# Design review: a nanobody against a Spirochaetota HPr protein

## The starting interface

The target was a phosphotransferase system HPr family protein from Spirochaetota, and the binder was a 124-residue nanobody. Every structure and outcome here was predicted, and none was measured.

Target sequence: MVNRELTVCNRAGIHARPAANIVKLANKFKSELFLEKETMKINGKSIMGIITLGATYQSKINMICEGPDEQEMADAIQNLFKNRFEE

Starting design: ELQLVESGGGLVQAGGSLTVSCAASGRTSSITVMGWSRQAPGKERELVAGIVLGKLIKYADSVKGRFTISRDNAKNTLYLQMNSLKPEDTAMYYCAADRVFYGDPLIVKNYDYWGQGTQVTVSG

A model of the two together, with the target as the first chain:
């Protein structure tokens, strides 16, 4: 299990387009992805789950990766957050 | 451990109203999603309403406009207000909860915690 803190770096926060980009990237990996803000934990391979998290600019989010490629997934998702959800 | 206990079921005439309640106790701080399901004799369990705490509410088409899900955060109690009841609504009603929201609160397999149920019978 990999657990890392991420920061939302794009000013618009995590709306539909960033959520779709997260899901597209996460689906390249066999591991499960969960995102947690405060006490709310969601499935990171679900666009609706991610949007429901309601993460805004500069929010801190815990990323949890569990599976055979969890480290590679964690690195990839963390890079996506650092790049403001740009490809 | 998280425990869910339903109450408030009973016999009601068609067209009537009834509210069922679900008291959550134990490790309630980790709940992300709750829902109400029902199971009629010979049928599969189905989610009729789900709530992601403070974020989102969803209803099955069969109850939309007639049923209202709500939660009293102070009491850790989930409610289902059922109006315009039909004989087809007769079922055992189960409270459900989970620590993770998987994207759709109306999917039975996404819930790990279940109550024992409360019977609602609609006559006429």
């Amino acid at each position: 299990m990999v657990n890392r803190e991420l920061t939302v770096c794009n000013r618009a926060g995590i709306h539909a387009r960033p959520a779709a980009n997260i899901v597209k990237l996460a689906n390249k990996f066999k591991s499960e992805l969960f995102l947690e803000k405060e006490t709310m934990k969601i499935n990171g391979k679900s666009i609706m789950g991610i949007i429901t998290l309601g993460a805004t600019y500069q929010s801190k989010i815990n990323m949890i990766c569990e599976g055979p490629d969890e480290q590679e997934m964690a690195d990839a998702i963390q890079n996506l957050f650092k790049n403001r959800f740009e490809e | 451990e998280l425990q869910l206990v339903e109450s408030g079921g009973g016999l009601v005439q068609a067209g009537g109203s009834l509210t069922v309640s679900c008291a959550a106790s134990g490790r309630t701080s980790s709940i992300t999603v709750m829902g109400w399901s029902r199971q009629a004799p010979g049928k599969e369990r189905e989610l009729v309403a789900g709530i992601v705490l403070g974020k989102l509410i969803k209803y099955a088409d069969s109850v939309k406009g007639r049923f209202t899900i709500s939660r009293d955060n102070a009491k850790n109690t989930l409610y289902l207000q059922m109006n315009s009841l039909k004989p087809e609504d007769t079922a055992m009603y189960y409270c459900a909860a989970d620590r993770v929201f998987y994207g759709d609160p109306l999917i039975v397999k996404n819930y790990d915690y279940w109550g024992q149920g409360t019977q609602v019978t609609v006559s006429g």

With each chain numbered sequentially rather than by an antibody scheme, the site ran from the target's strand residues Phe34 and Met40 to Asn43, through loop residue Ser46, to a helix bearing Met48, Gly49, Thr52 and Leu53.

The binder's CDR3 loop lay across this surface. Its Phe101 paired with the target's strand backbone and reached toward the helix, while Val100 and Tyr102 both rested on target Phe34. Thr32 in CDR1, and Val52 and Lys55 in CDR2, gathered around target Met40. Each mutant was built on and compared with the template, meaning the best design at that point.

## CDR3 and its CDR2 neighbours

The swap F101Y added a hydroxyl to a ring that had packed against target Ile42, Met48, Gly49 and Thr52, on a residue whose backbone hydrogen-bonded to that of target Lys41 and Asn43. The predicted verdict on binding was much worse. No reliable pose emerged. The hydroxyl may have been too bulky or too polar for this largely nonpolar space between strand and helix.

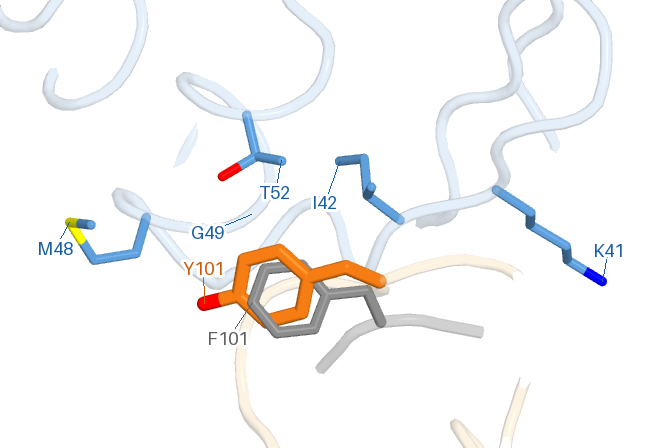
F101Y is shown with the old side chain in gray, the new one in orange, and target Lys41, Ile42, Met48, Gly49 and Thr52 in blue. The close-ups each come from a single predicted structure, whose polar contacts are dashed; the text follows the consensus of the predictions, so the two can differ.

V52N+R99Q replaced a valine that had rested on target Met40 and an arginine that had only grazed target Lys41. In this mutant, predicted recognition of the target was far poorer, and the binder could not be placed with confidence. A polar amide was plausibly a poor partner for methionine, but CDR3 also lost a charge, and the two effects could not be separated.

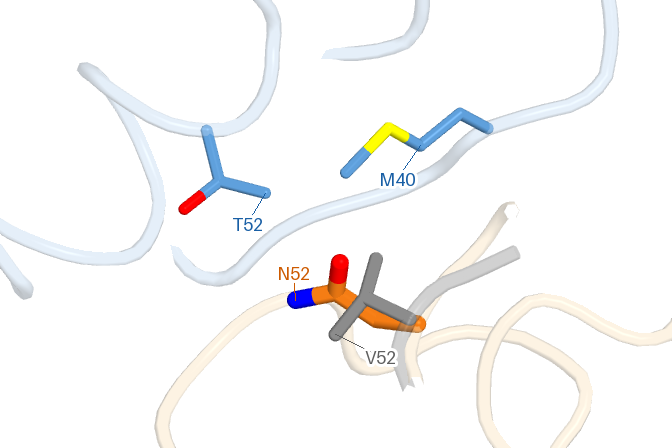
V52N is laid onto the template's pose beside target Met40 and Thr52.

G103F put a large ring where the binder's glycine had lightly brushed target Ser46, Met48 and Gly49. Carrying it, the binder was expected to bind far worse than the template. Its position on the target became uncertain. There was probably little room so near the start of the helix, or the loop needed a backbone shape that glycine adopts more easily.

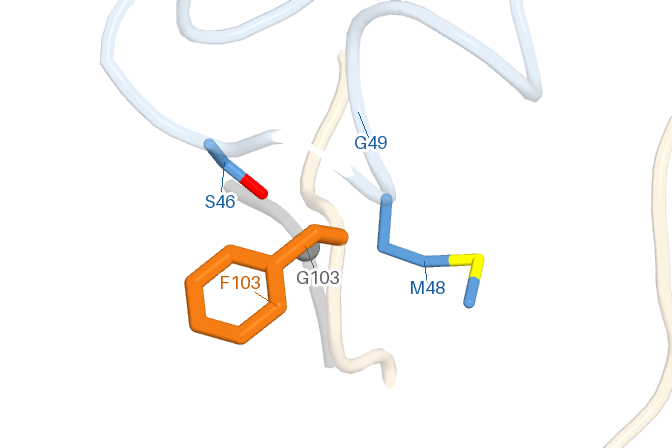
G103F is overlaid on the template's pose with target Ser46, Met48 and Gly49.

F101L+Y102F altered both the binder's ring between strand and helix and its Tyr102, which had lain against target Phe34 and Asn43 with a backbone hydrogen bond to Ser46. The mutant was predicted to bind the target much worse, and it gave no dependable contacts. Leucine may have filled the space less well than a flat ring, although neither swap was tested alone.

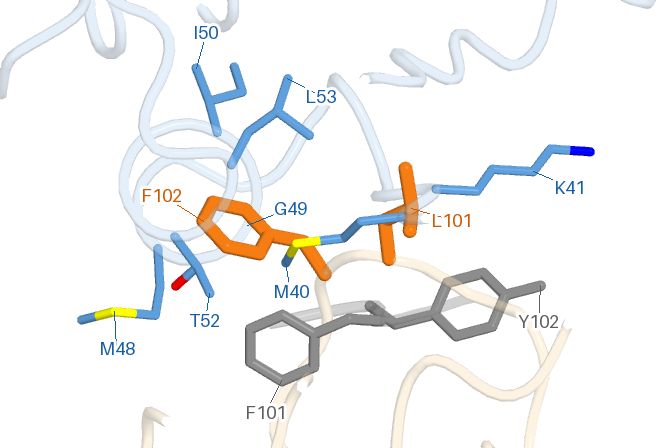
F101L+Y102F is laid onto the template's pose among target Met40, Lys41, Met48, Gly49, Ile50, Thr52 and Leu53.

V100G removed the side chain that had sat against target Phe34, Lys41 and Ile42. The modelled association with the target was far weaker than in the template, with no settled binding mode. Glycine likely gave up both the nonpolar packing and valine's preference for an extended backbone, directly beside the strand pairing.

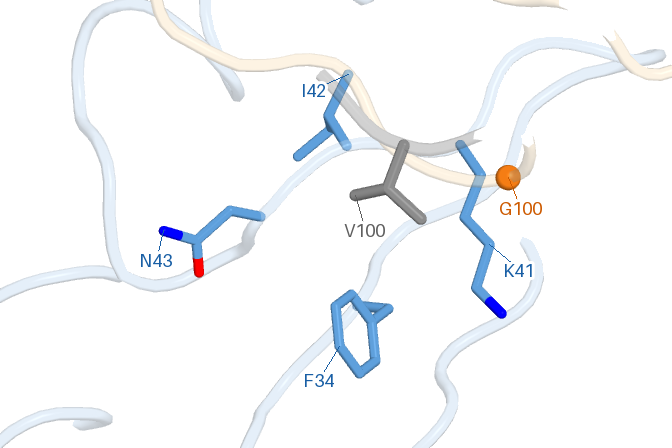
V100G is superimposed on the template's pose with target Phe34, Lys41, Ile42 and Asn43.

## The helix side

L56V shortened a CDR2 residue that had made no consistent contact with the target. Predicted binding worsened. Val56 made no lasting contact either, but binder Lys55 lost its packing on target Met40 and Thr52, while binder Leu53 came to rest on Met40. The branch close to valine's backbone may have shifted CDR2, so that the cost fell on a neighbour.

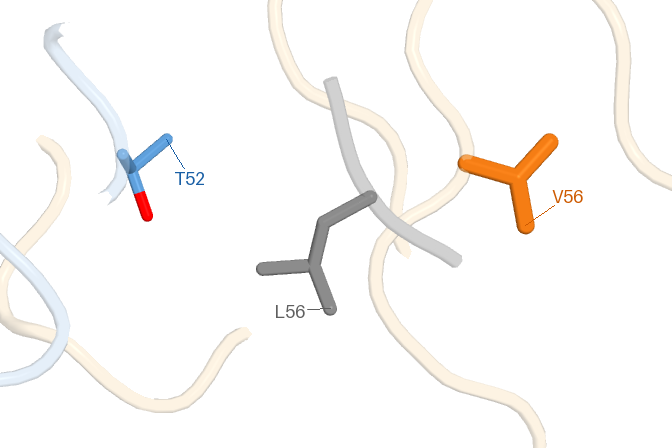
L56V is shown with target Thr52.

L56I+F101R changed the same peripheral leucine together with the phenylalanine that had bridged target Ile42 and the helix. Computed recognition of the target was much poorer, and no trustworthy complex formed. A positive charge in that nonpolar space was the likelier cause, though isoleucine branches as valine does and might also have disturbed CDR2.

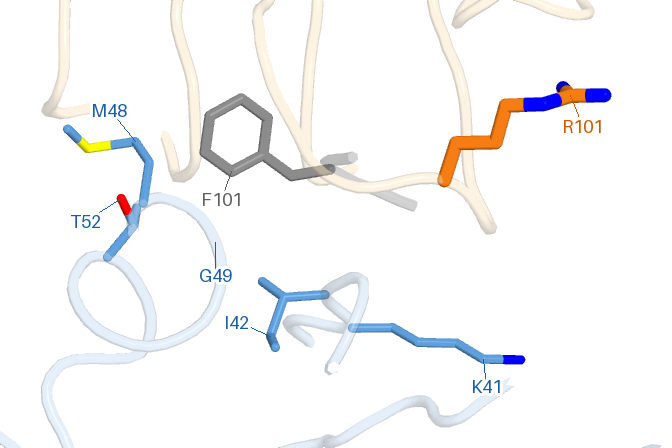
F101R is laid onto the template's pose with target Lys41, Ile42, Met48, Gly49 and Thr52.

F101E substituted an acidic side chain for the ring that had touched target Ile42, Met48, Gly49 and Thr52. With this swap, the binder was predicted to bind far worse than the template. It found no convincing placement. Burying a carboxylate without a countercharge is costly, and losing the ring's packing probably added to the penalty.

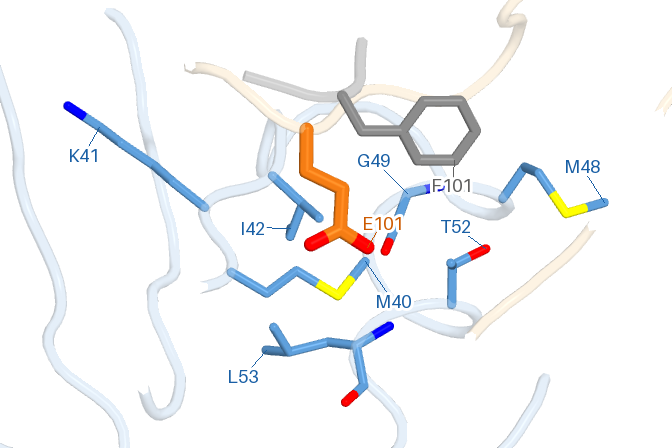
F101E is overlaid on the template's pose among target Met40, Lys41, Ile42, Met48, Gly49, Thr52 and Leu53.

## The strand face around target Phe34

Y102N exchanged the ring that had covered target Phe34 and Asn43 for a small amide. The mutant was predicted to bind the target about as well, and the template stayed unchanged. Asn102 hydrogen-bonded to target Asn43 in place of the tyrosine's contacts. Binder Val100 gained packing on Asn43, and target Met40 gained binder Phe101 as a partner while losing Val52. These gains seem to have offset the missing ring.

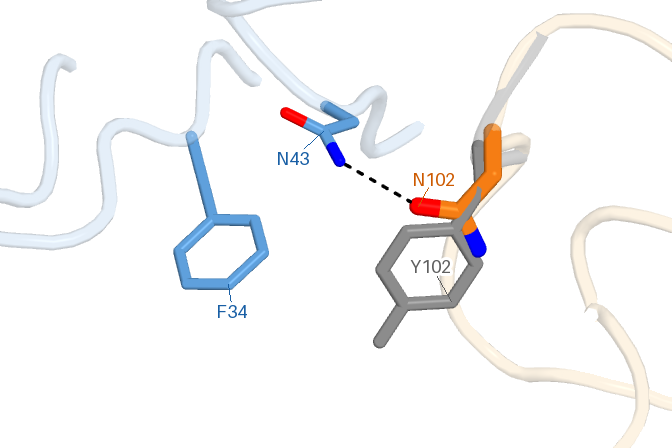
Y102N is shown beside target Phe34 and Asn43.

V100Y enlarged the compact side chain that had nestled against target Phe34, Lys41 and Ile42. The computed hold on the target was much weaker than the template's, and the pose was unresolved. Together with the glycine result, this suggested a space that needed filling but could not take a long aromatic group.

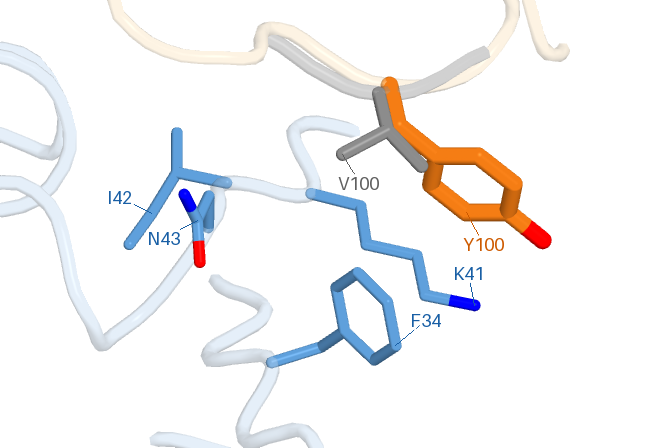
V100Y is laid onto the template's pose with target Phe34, Lys41, Ile42 and Asn43.

Y102W offered a broader ring where tyrosine had met target Phe34 and Asn43. Predicted binding improved, and this mutant became the template. Trp102 kept both packing partners, and its backbone hydrogen bond went to target Asn43 instead of Ser46. Binder Leu56 also gained contact with target Thr52. The indole probably covered the strand face more fully than tyrosine had, whereas asparagine had only traded packing for a hydrogen bond.

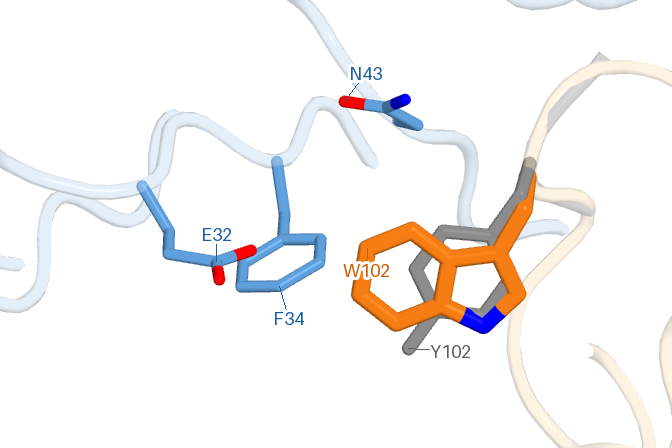
Y102W is shown with target Glu32, Phe34 and Asn43.

## Along CDR3 and across to target Thr52

D98S, made on the Trp102 template, replaced a CDR3 aspartate that had no persistent target contact. Modelled recognition of the target was better, and the swap was carried forward. Ser98 also stayed clear of the target, and binder Val52 and Leu56 lost packing on target Thr52, so the contacts did not explain the gain. An effect on the loop's own shape or charge was possible.

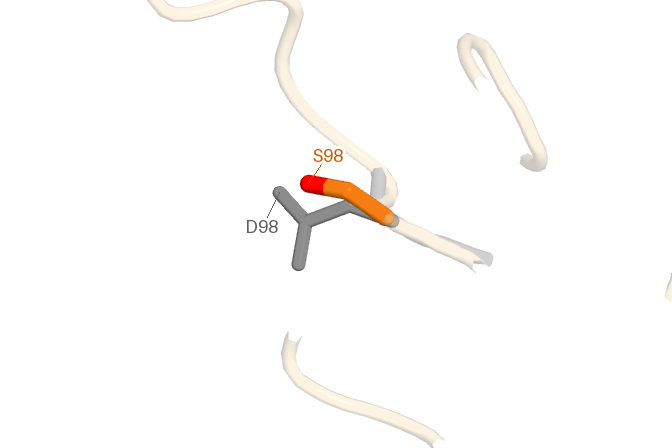
D98S is shown with no target residue close enough to be drawn.

L56F+V100I enlarged two binder residues: Leu56, which by then only skimmed target Met48 and Thr52, and Val100, still against target Phe34, Lys41 and Ile42. Carrying both, the binder was expected to bind better than the template, and it took over that role. Phe56 packed against target Thr52, Ile100 kept valine's partners, and binder Lys55 gained a hydrogen bond to the backbone of Thr52. Better seating of CDR2 or fuller packing on the strands could have been responsible, and neither swap could be credited alone.

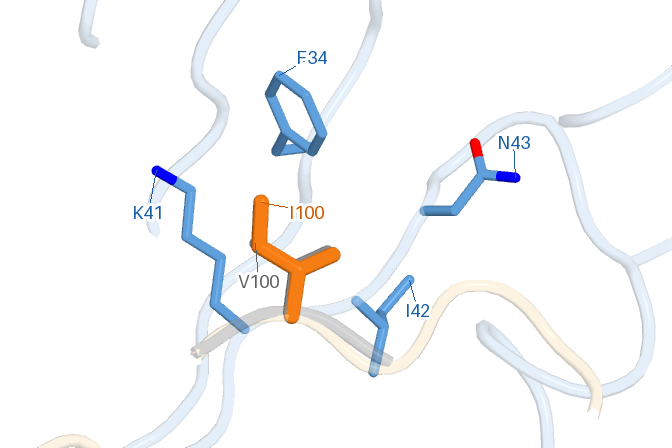
V100I is shown with target Phe34, Lys41, Ile42 and Asn43.

F101N+G103S introduced two polar side chains. In the template, Phe101 had contacted target Met40, Ile42, Met48, Gly49 and Thr52, and Gly103 had sat just within reach of target Ser46, Met48 and Gly49. The mutant was computed to bind the target far worse, with no credible pose. Either swap might have sufficed, since earlier single replacements at each position had also been very costly.

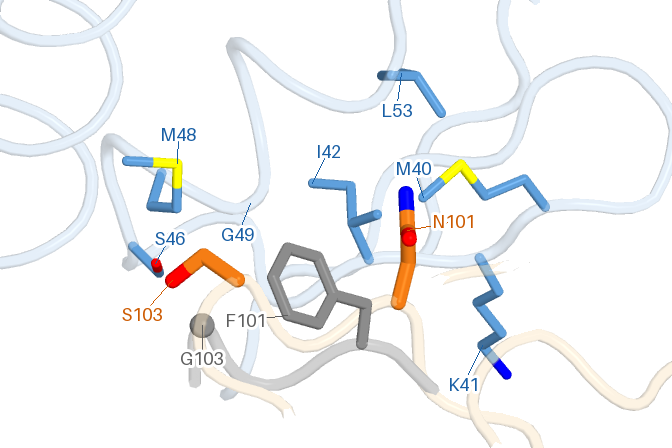
F101N+G103S is overlaid on the template's pose among target Met40, Lys41, Ile42, Ser46, Met48, Gly49 and Leu53.

## The rim around target Thr39 and Met40

S29A+K55S changed a CDR1 serine in marginal contact with target Thr39, and a lysine that had lain along target Met40 and Thr52 while hydrogen-bonding to the backbone of Thr52 and Leu53. The predicted association was weaker than in the template. Ala29 remained marginal, while Ser55 lost the hydrogen bonds and scarcely reached Met40 or Thr52. Binder Phe101 also lost its contact with Met40. The contacts pointed to the missing reach and amino group of lysine, though that swap was not isolated.

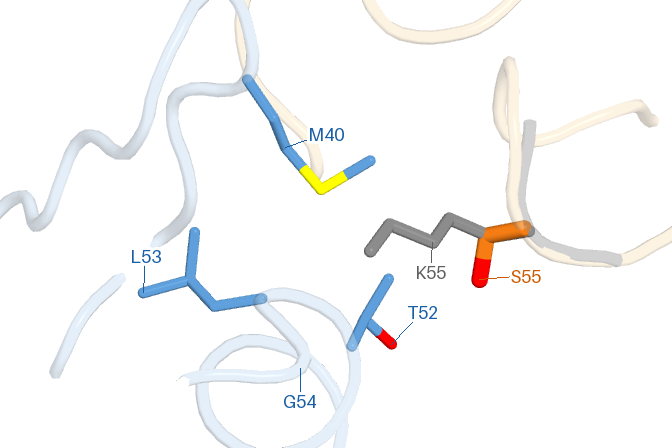
K55S is shown with target Met40, Thr52, Leu53 and Gly54.

T32P+W102Y replaced the threonine resting on target Met40 and returned the ring on target Phe34 and Asn43 to tyrosine. Predicted binding worsened sharply, and the binder had no well-defined position. Tyrosine had supported a pose in the starting design, so suspicion fell mainly on proline, which restricts the backbone and removes its amide hydrogen. Giving up tryptophan probably contributed too.

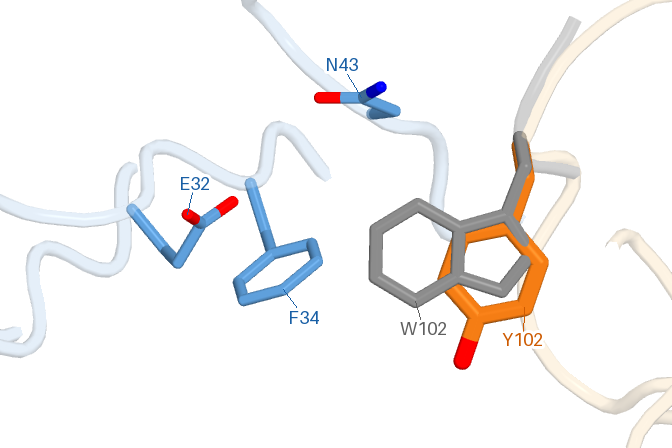
W102Y is shown with target Glu32, Phe34 and Asn43.

T32N placed an amide at the same CDR1 position, where threonine had packed against target Met40. In this mutant, predicted recognition of the target was poorer. Asn32 still touched Met40 and added a hydrogen bond to the backbone of target Thr39, so the contacts alone did not account for the loss. Threonine's compact, branched shape may have suited the loop better.

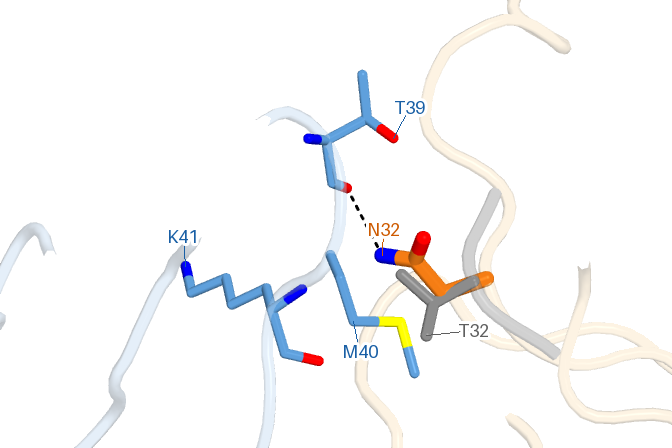
T32N is shown with target Thr39, Met40 and Lys41.

## The whole interface

The best design was the template established by L56F+V100I, which carried L56F+D98S+V100I+Y102W in all. It was predicted to bind far better than the starting design, and its interface was modelled with confidence.

Final design: ELQLVESGGGLVQAGGSLTVSCAASGRTSSITVMGWSRQAPGKERELVAGIVLGKFIKYADSVKGRFTISRDNAKNTLYLQMNSLKPEDTAMYYCAASRIFWGDPLIVKNYDYWGQGTQVTVSG

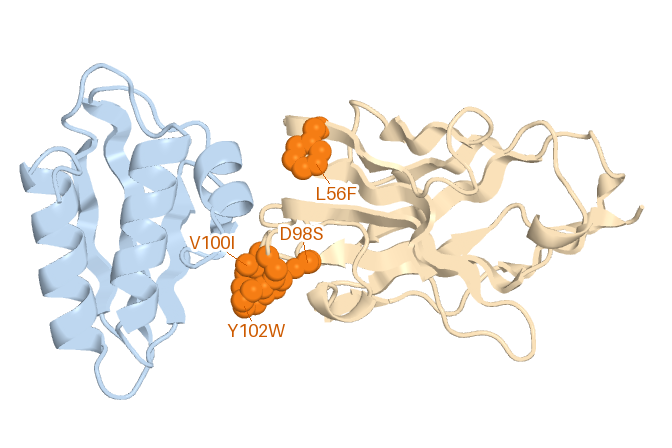
The whole final complex is shown with the target in pale blue, the binder in pale orange, and the side chains that differ from the start as orange spheres.

The predictions favored a binder anchored by CDR3 positions 100 to 102. At 101 they favored phenylalanine, with its backbone paired to target Lys41 and Asn43 and its ring between Met40, Ile42 and the helix. Position 100 suited a medium, branched, nonpolar side chain, valine or isoleucine, against target Phe34, Lys41 and Ile42. Position 102 was more tolerant: asparagine roughly matched tyrosine, and tryptophan did best over target Phe34 and Asn43.

Around that core, the favored binder had Thr32 on target Met40, Lys55 reaching the backbone at the end of the helix, and serine rather than aspartate at 98. Its Phe56 lay on target Thr52, although that residue was only ever introduced together with Ile100.

The predictions argued against glycine or tyrosine at binder position 100, valine at 56 and asparagine at 32. Evidence against Pro32, Asn52, Ser55 and Gln99 came only from paired swaps. Above all, they favored leaving the binder's Phe101 and Gly103 in place, since every mutant that altered either, even by one hydroxyl, was predicted to bind far worse.